# Fitting a minibinder to a Chitinophaga YD repeat protein

The site on this YD repeat-containing protein from Chitinophaga mixes aromatic rings with acidic groups, serines and asparagines. A 66-residue minibinder must cover the nonpolar surface while giving partners to the polar groups it shields from water. All structures and outcomes here come from computation, not experiment.

Target sequence: MLKMAAGAAMLALIMTSCGKKDDNTPSVQQYLPLTVVDNEIGQVVDSFVFKNNIIQSVYTDNAGNGNWRYYYNFVYGTDGRCKKVEYVNTQNNKVEYTDSVAYNNDKITMTSWSIDNPSKSTYEYAMKNNLAVLMGSKDSIIREGRKYVNYTEYTLTGGNLTTMNIVSGTSNLDGSGKSSYTYTYNYFYDNKPNGFQYAFEKNPFLYFYMVTYDEFLEVPRGAGNFTKRTFTANSNGNTSSNTFEAINTYNAETGFLQTQKLTDGDGAAWDFKYNFRKAD

Starting binder, the first reference: MRVSNQEAADSFFKVIDGEMSLDEFKEFFSKVDFNKNRILLLVRSVLGGYPDKELVKQIEDIIKSL

Structure prediction before any mutation:
Amino acid sequence: MLKMAAGAAMLALIMTSCGKKDDNTPSVQQYLPLTVVDNEIGQVVDSFVFKNNIIQSVYTDNAGNGNWRYYYNFVYGTDGRCKKVEYVNTQNNKVEYTDSVAYNNDKITMTSWSIDNPSKSTYEYAMKNNLAVLMGSKDSIIREGRKYVNYTEYTLTGGNLTTMNIVSGTSNLDGSGKSSYTYTYNYFYDNKPNGFQYAFEKNPFLYFYMVTYDEFLEVPRGAGNFTKRTFTANSNGNTSSNTFEAINTYNAETGFLQTQKLTDGDGAAWDFKYNFRKAD
Amino acid sequence: MRVSNQEAADSFFKVIDGEMSLDEFKEFFSKVDFNKNRILLLVRSVLGGYPDKELVKQIEDIIKSL
């Protein structure tokens, strides 16, 4: 150890990087997402509910008239991780879909079923750089004499999702009747903080879950806020591409993304506002 | 019925490829719980550069009608 002066410095650096923030800086006021507003129609499209700074539910699926049709309910295990997500109809309080979530080290298994179709589907994910990614090998399934494949490949750079490749395909078992879809997204980021990251830091799989299933959480999976997204699709040899550029404003108090207006150069844009509240 | 963004995008491309008619597309989405503005953004995101602008407009018009 004494001849390891560099080793002692490395140990101190490791200890410093492992959550010594409170020792070196004043406590930073944390914030929680409150609502997402679609400014084009003037309506709240997501509303977030927390208990003790832990996300409990998200009201969503506003049919454009201000009435929530659904909410996600999160059920936690004794280890503080979300073990179940329920998709609940607001009118009758019936759970229409259930996602059971199990954790084994860095692997996550989600088993999903619905009230109308109790056949269970199972998905496996790996946590990489605090992002959930579908595991790299996925067996095709066979259903009624057809072969189906669906998988996603991710590239993570510096805590940000920078490339997402989605492959979806079907064919007869002999390879005839093939249909294939490949989608490629590329994301570019600013260096400003992502205001949703604190809310999901203890449950990063829920961030992936919400980005996947909540139609209004157009927040890139990463430490920053996206400023540009390119898309290329190949559908059985038919190609298309599009680029969205973002016009971002930031809240002076929080430093978080306050508004984002998206444009592809044709004048059509989505205009969202993100509201945050102080954490308890 | 809940669908992911990928499932929705697949349906758009099924229309483009002729695997699903516009009437079948309308029937499919009539059963889906979705927000119009979000799905229209998704159409623009994945089909904005597609050459057949009339077909894309028909997809959009169906979504707006539901």

## Round 1: Ser4Thr and Val32Arg

Binder Ser4, in a loop, grazes target Tyr213's neighbour Thr212, while loop residue Val32 has no lasting target contact. Computed binding is essentially unchanged, and the reference stays. The binder shifts and its Thr4 brushes target Tyr213, while Arg32 finds no partner. Gains and losses elsewhere may cancel.

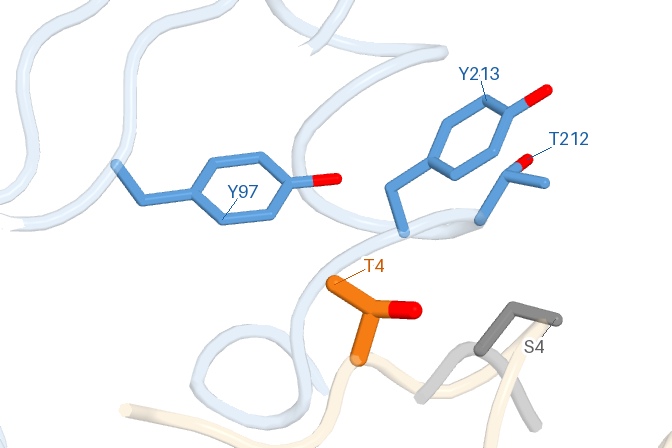
Ser4Thr, with the old side chain gray, the new one orange, and target Tyr97, Thr212 and Tyr213 blue. Here and below, any dashes link polar atoms that lie close in one sampled model; the text counts only contacts that most of the models share.

## Round 2: Gln6Lys and Ser45Thr

Gln6, in binder helix 1, hydrogen-bonds to target Asn150 and rests against Ile166. Ser45, in helix 3, hydrogen-bonds to target Arg229. Predicted affinity increases greatly, and this pair becomes the reference.

Lys6 keeps target Ile166 and bonds to Ser168. Thr45 retains its hydrogen bond and adds packing against target Arg229 and Phe231. Threonine's extra methyl plausibly fills space without sacrificing the hydroxyl, though neither substitution is tested alone.

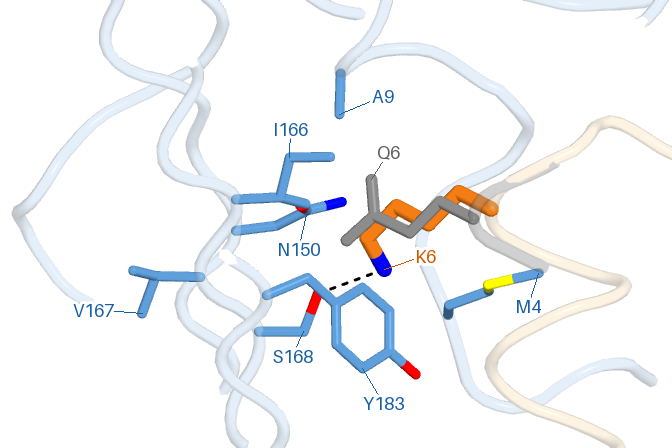
Gln6Lys beside target Asn150, Ile166 and Ser168.

## Round 3: Ala9Lys and Leu42Phe

Ala9 in helix 1 sits against target Tyr183, and Leu42 in helix 3 just reaches target Tyr185. The modelled interaction gets much weaker. In a shifted pose, Lys9 and Phe42 only skim target Asp214 and Glu218, respectively. Either larger side chain may be hard to accommodate.

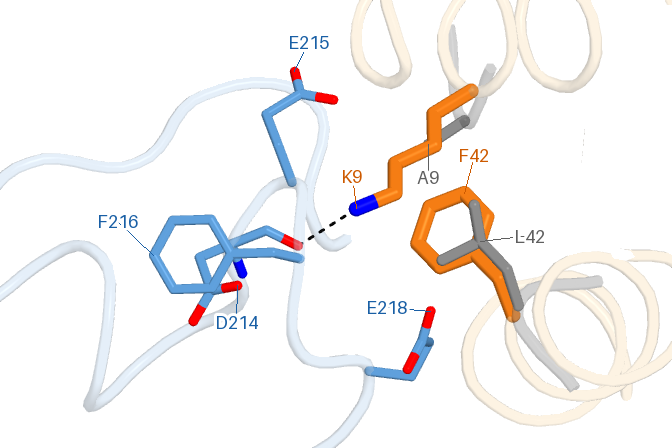
Ala9Lys and Leu42Phe near target Asp214 and Glu218, with the old binder laid onto the new pose.

## Round 4: Phe13Gln and Asp17Asn

In helix 1, Phe13 contacts target Tyr181, Tyr183, Ala233 and Ser235, while Asp17 hydrogen-bonds to target Ser235, Asn236 and Asn238. Computed binding goes down. Gln13 gains a bond to target Ser235 but loses Ala233, and Asn17 drops the bond to target Asn236. Poorer nonpolar packing or the missing carboxylate could be responsible.

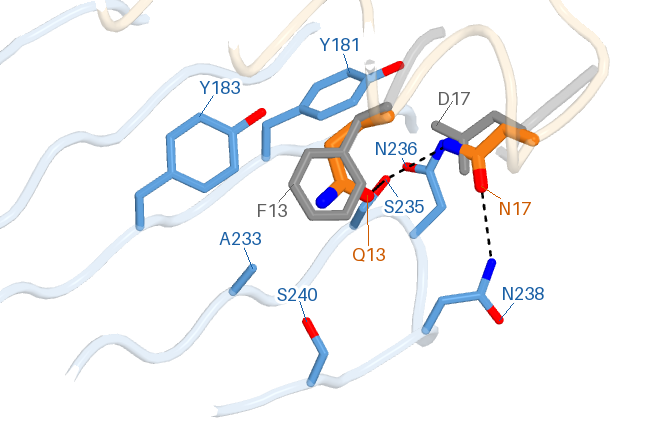
Phe13Gln and Asp17Asn among target Tyr183, Ala233, Ser235, Asn236 and Asn238.

## Round 5: Asp10Ile and Phe13Tyr

Binder Asp10 and Phe13 both lie against target Tyr181 and Tyr183, and Asp10 also hydrogen-bonds to the latter. These substitutions are predicted to destabilize the complex markedly. The binder moves, Ile10 disengages, and Tyr13 keeps target Tyr183 while bonding to Tyr185. Isoleucine cannot replace the side-chain hydrogen bond, and the added hydroxyl may favor a different placement.

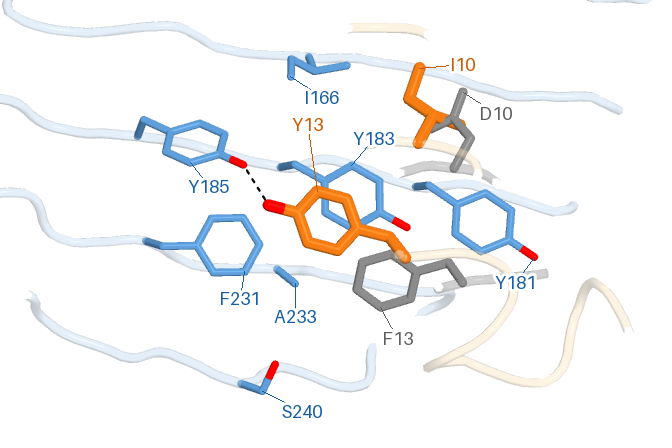
Asp10Ile and Phe13Tyr with target Tyr181, Tyr183 and Tyr185.

## Round 6: Asp10Tyr and Val46Tyr

Asp10 bonds to target Tyr183. Val46, in helix 3, meets target Phe231 and bonds through its backbone to Ser240. Predicted affinity decreases sharply. The variant cannot be placed reliably, so its contacts are unknown, and crowding by two large rings is only a possibility.

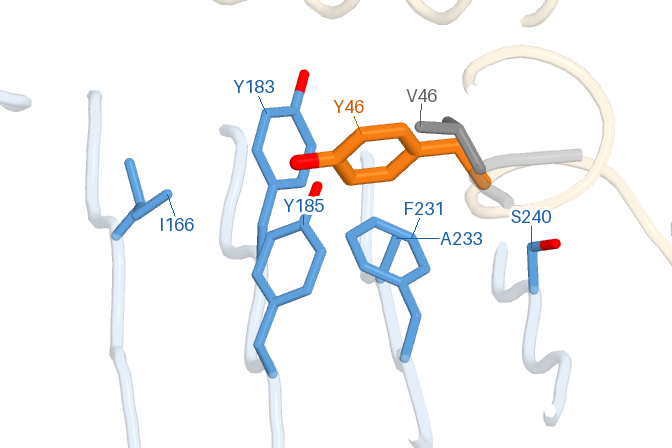
Val46Tyr laid onto the earlier pose, near target Phe231 and Ser240.

## Round 7: Phe28Ile and Lys53Ala

Neither Phe28 in helix 2 nor Lys53 in helix 4 steadily touches the target. The pair is predicted to weaken binding. Both replacements also stay out of contact, so direct interactions do not explain the result. Helix 1 loses some contacts, perhaps through altered packing within the binder.

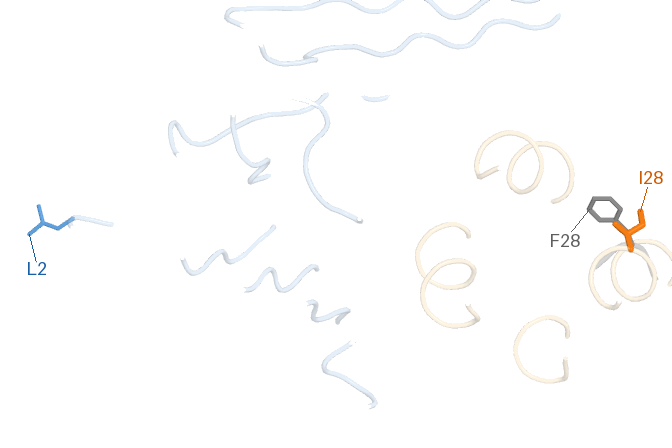
Phe28Ile, with target Leu2.

## Round 8: Arg2Glu and Leu42Glu

Arg2, in the binder's opening loop, forms a salt bridge with target Asp99 and lies against Tyr87, Tyr97 and Tyr213. Leu42 grazes target Tyr185. Computed binding falls steeply. Glu2 touches target Asn62 and bonds to Tyr87 but lacks the salt bridge, while Glu42 remains peripheral. Adding negative charge near this acidic surface probably costs the design.

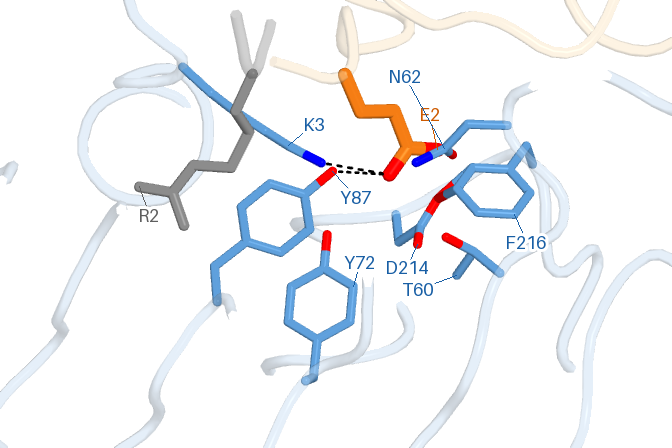
Arg2Glu near target Asn62, Tyr72 and Tyr87.

## Round 9: Ser4Gln and Thr45Leu

In the reference, Ser4 contacts target Tyr213, and Thr45 engages target Arg229 and Phe231. The result is a far weaker modelled interaction. The pose changes, bringing Gln4 to target Tyr72, Tyr87 and Tyr97, and binder Arg2 loses its salt bridge. Leu45 meets target Val219 and Phe244, bonding to Arg229 only through its backbone. Displacement of Arg2 or loss of the hydroxyl at 45 may explain the drop.

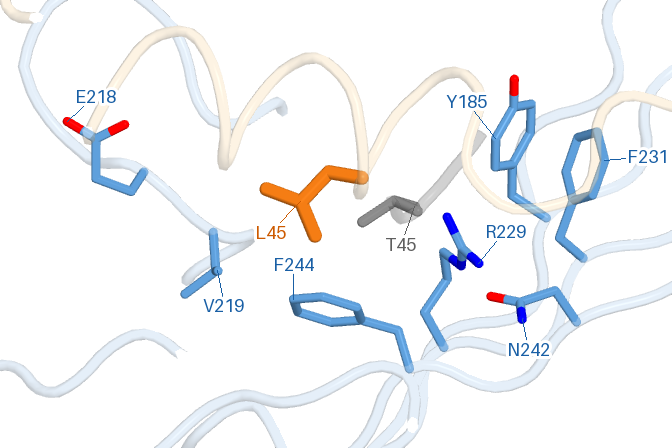
Thr45Leu among target Val219, Arg229, Phe231 and Phe244.

## Round 10: Arg2Lys and Leu40Asp

Arg2 pairs with target Asp99 amid tyrosines, and Leu40 in helix 3 lightly touches target Trp270. Together the substitutions are predicted to weaken binding greatly. No dependable pose emerges, so the loss cannot be traced to particular contacts.

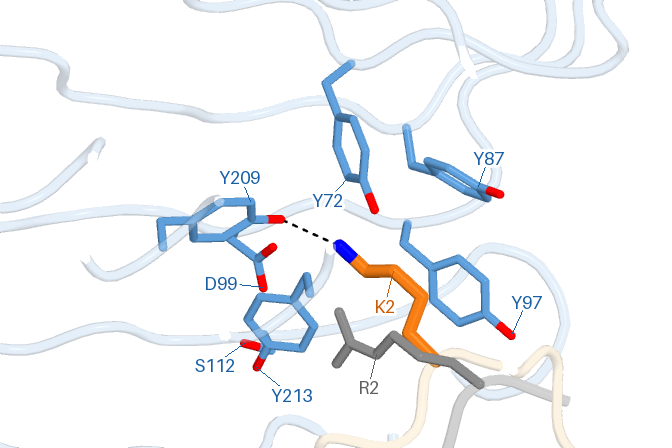
Arg2Lys with target Tyr87, Tyr97, Asp99 and Tyr213.

## Round 11: Arg2Lys and Lys14Leu

The same replacement of the salt-bridging arginine now accompanies one at Lys14, a helix 1 residue that brushes target Tyr181. Predicted affinity decreases by a wide margin. With the binder repositioned, Lys2 contacts target Tyr72, Tyr87 and Tyr97 but misses Asp99, and Leu14 has no steady partner. Positive charge alone may not replace arginine's flat, hydrogen-bonding guanidinium, although Arg2Lys is never isolated.

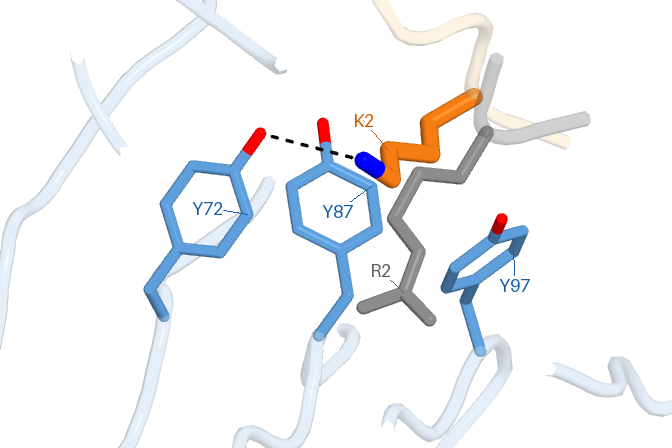
Arg2Lys near target Tyr72, Tyr87 and Tyr97, with the old binder laid onto the new pose.

## Round 12: Lys6Gln and Phe13Met

Lys6 touches target Ile166 and Ser168, and Phe13 spans target Tyr181, Tyr183, Ala233 and Ser235. The modelled interaction gets stronger, and this variant becomes the reference.

The restored Gln6 now lies against target Tyr183. Met13 keeps all the ring's partners except Tyr181, and binder Arg38 and Arg44 gain packing. A flexible nonpolar chain may let the helices settle better, but the two substitutions share the credit.

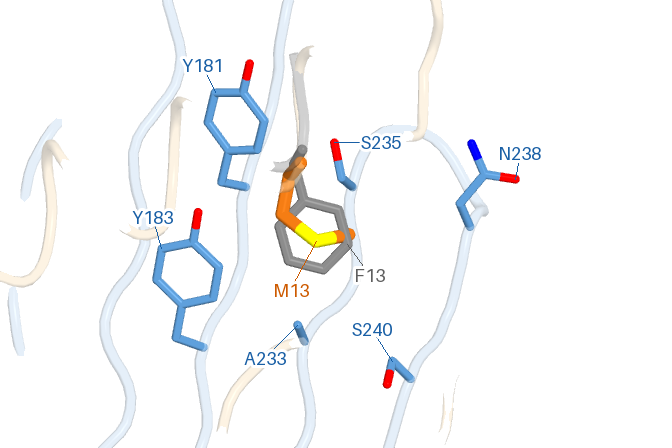
Phe13Met beside target Tyr181, Tyr183, Ala233 and Ser235.

## Round 13: Leu41Tyr and Val46Ala

Leu41 in helix 3 nestles among target Glu218, Phe244, Trp270 and Phe272, while Val46 covers target Phe231. Computed binding goes down substantially. Tyr41 gains hydrogen bonds to target Glu218 and Arg229 but leaves Phe272, and Ala46 no longer reaches target Phe231. The new polar contacts apparently fail to repay the lost packing.

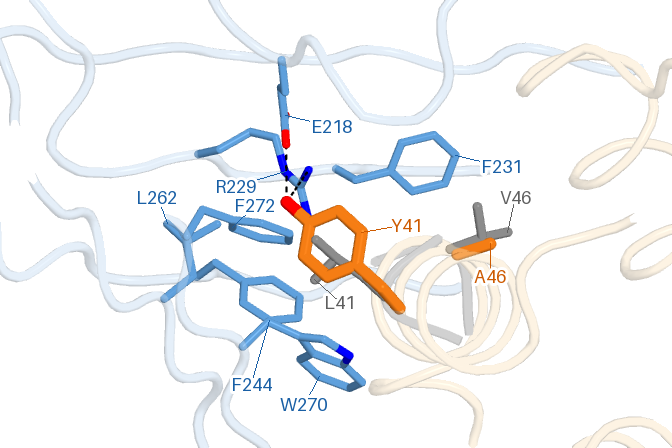
Leu41Tyr and Val46Ala with target Glu218, Arg229, Phe231 and Phe272.

## Round 14: Ser4Thr and Ile39Leu

Ser4 rests on target Tyr213, and Ile39 in helix 3 on target Glu215. Predicted affinity holds about level, so the reference stays. Thr4 keeps its partner, whereas Leu39 loses contact. Binder Arg2 also loses its salt bridge while Asp33 gains one with target Arg69, suggesting that a single bridge can be compensated.

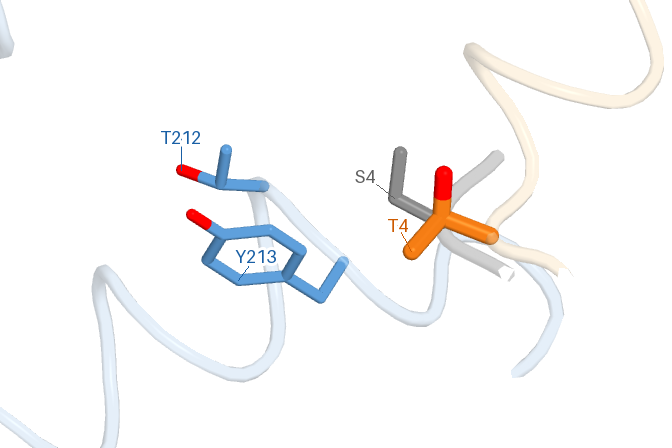
Ser4Thr beside target Thr212 and Tyr213.

## Round 15: Met13Asp and Leu41Phe

Met13 lies on target Tyr183, Ala233 and Ser235, and Leu41 occupies the aromatic cluster around target Trp270. This pair is predicted to destabilize the complex severely. The binder shifts and Asp13 leaves its patch, while Phe41 adds target Leu217 and Leu262 but loses Phe272. A short, charged side chain probably suits position 13 poorly, and extra bulk at 41 may contribute.

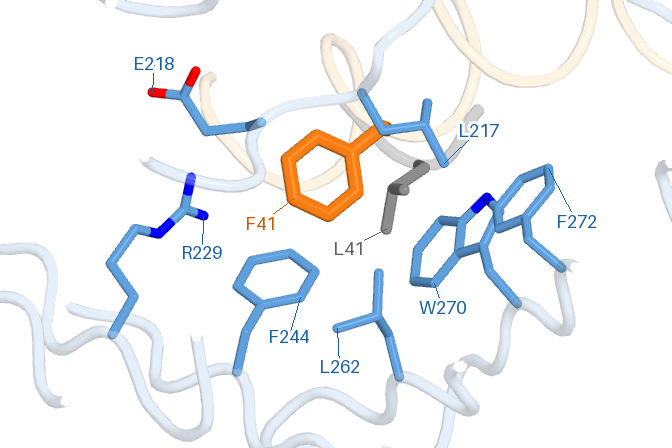
Leu41Phe among target Leu217, Phe244, Leu262, Trp270 and Phe272.

## The design with Phe13Met and Ser45Thr

The best design comes from round 12. It differs from the start only by Phe13Met and Ser45Thr, and its computed binding is far stronger, with a confidently predicted interface.

Final sequence: MRVSNQEAADSFMKVIDGEMSLDEFKEFFSKVDFNKNRILLLVRTVLGGYPDKELVKQIEDIIKSL

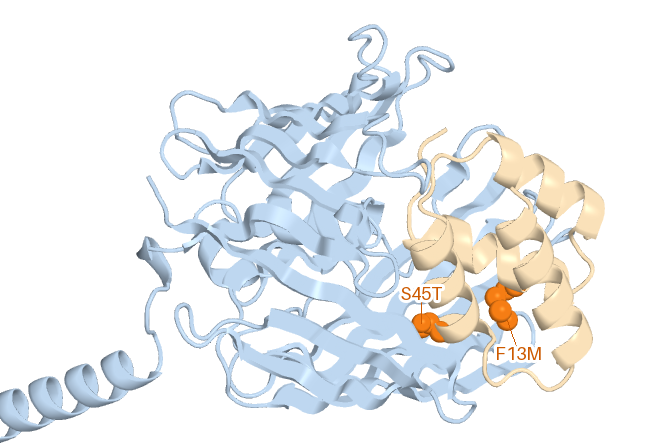
The final complex, with the target pale blue, the binder pale orange, and Met13 and Thr45 as orange spheres.

On binder helix 1, the predictions favor a nonpolar residue at 13, with methionine in the best design, and a small Ala9 against target Tyr183. Binder Asp10 and Asp17 supply the flanking hydrogen bonds. On helix 3, they favor threonine at 45 for target Arg229 and Phe231, with aliphatic Leu41 and Val46 against the target's rings. Arginine is preferred at 2, among the tyrosines around target Asp99. Binder Arg38 and Arg44 also form salt bridges but remain untested.

The predictions argue against aromatic replacements at 41 and 46, acids at 2 and 13, hydrophobic residues at 10, lysine at 9 and leucine at 45. Each of these preferences is inferred from paired substitutions.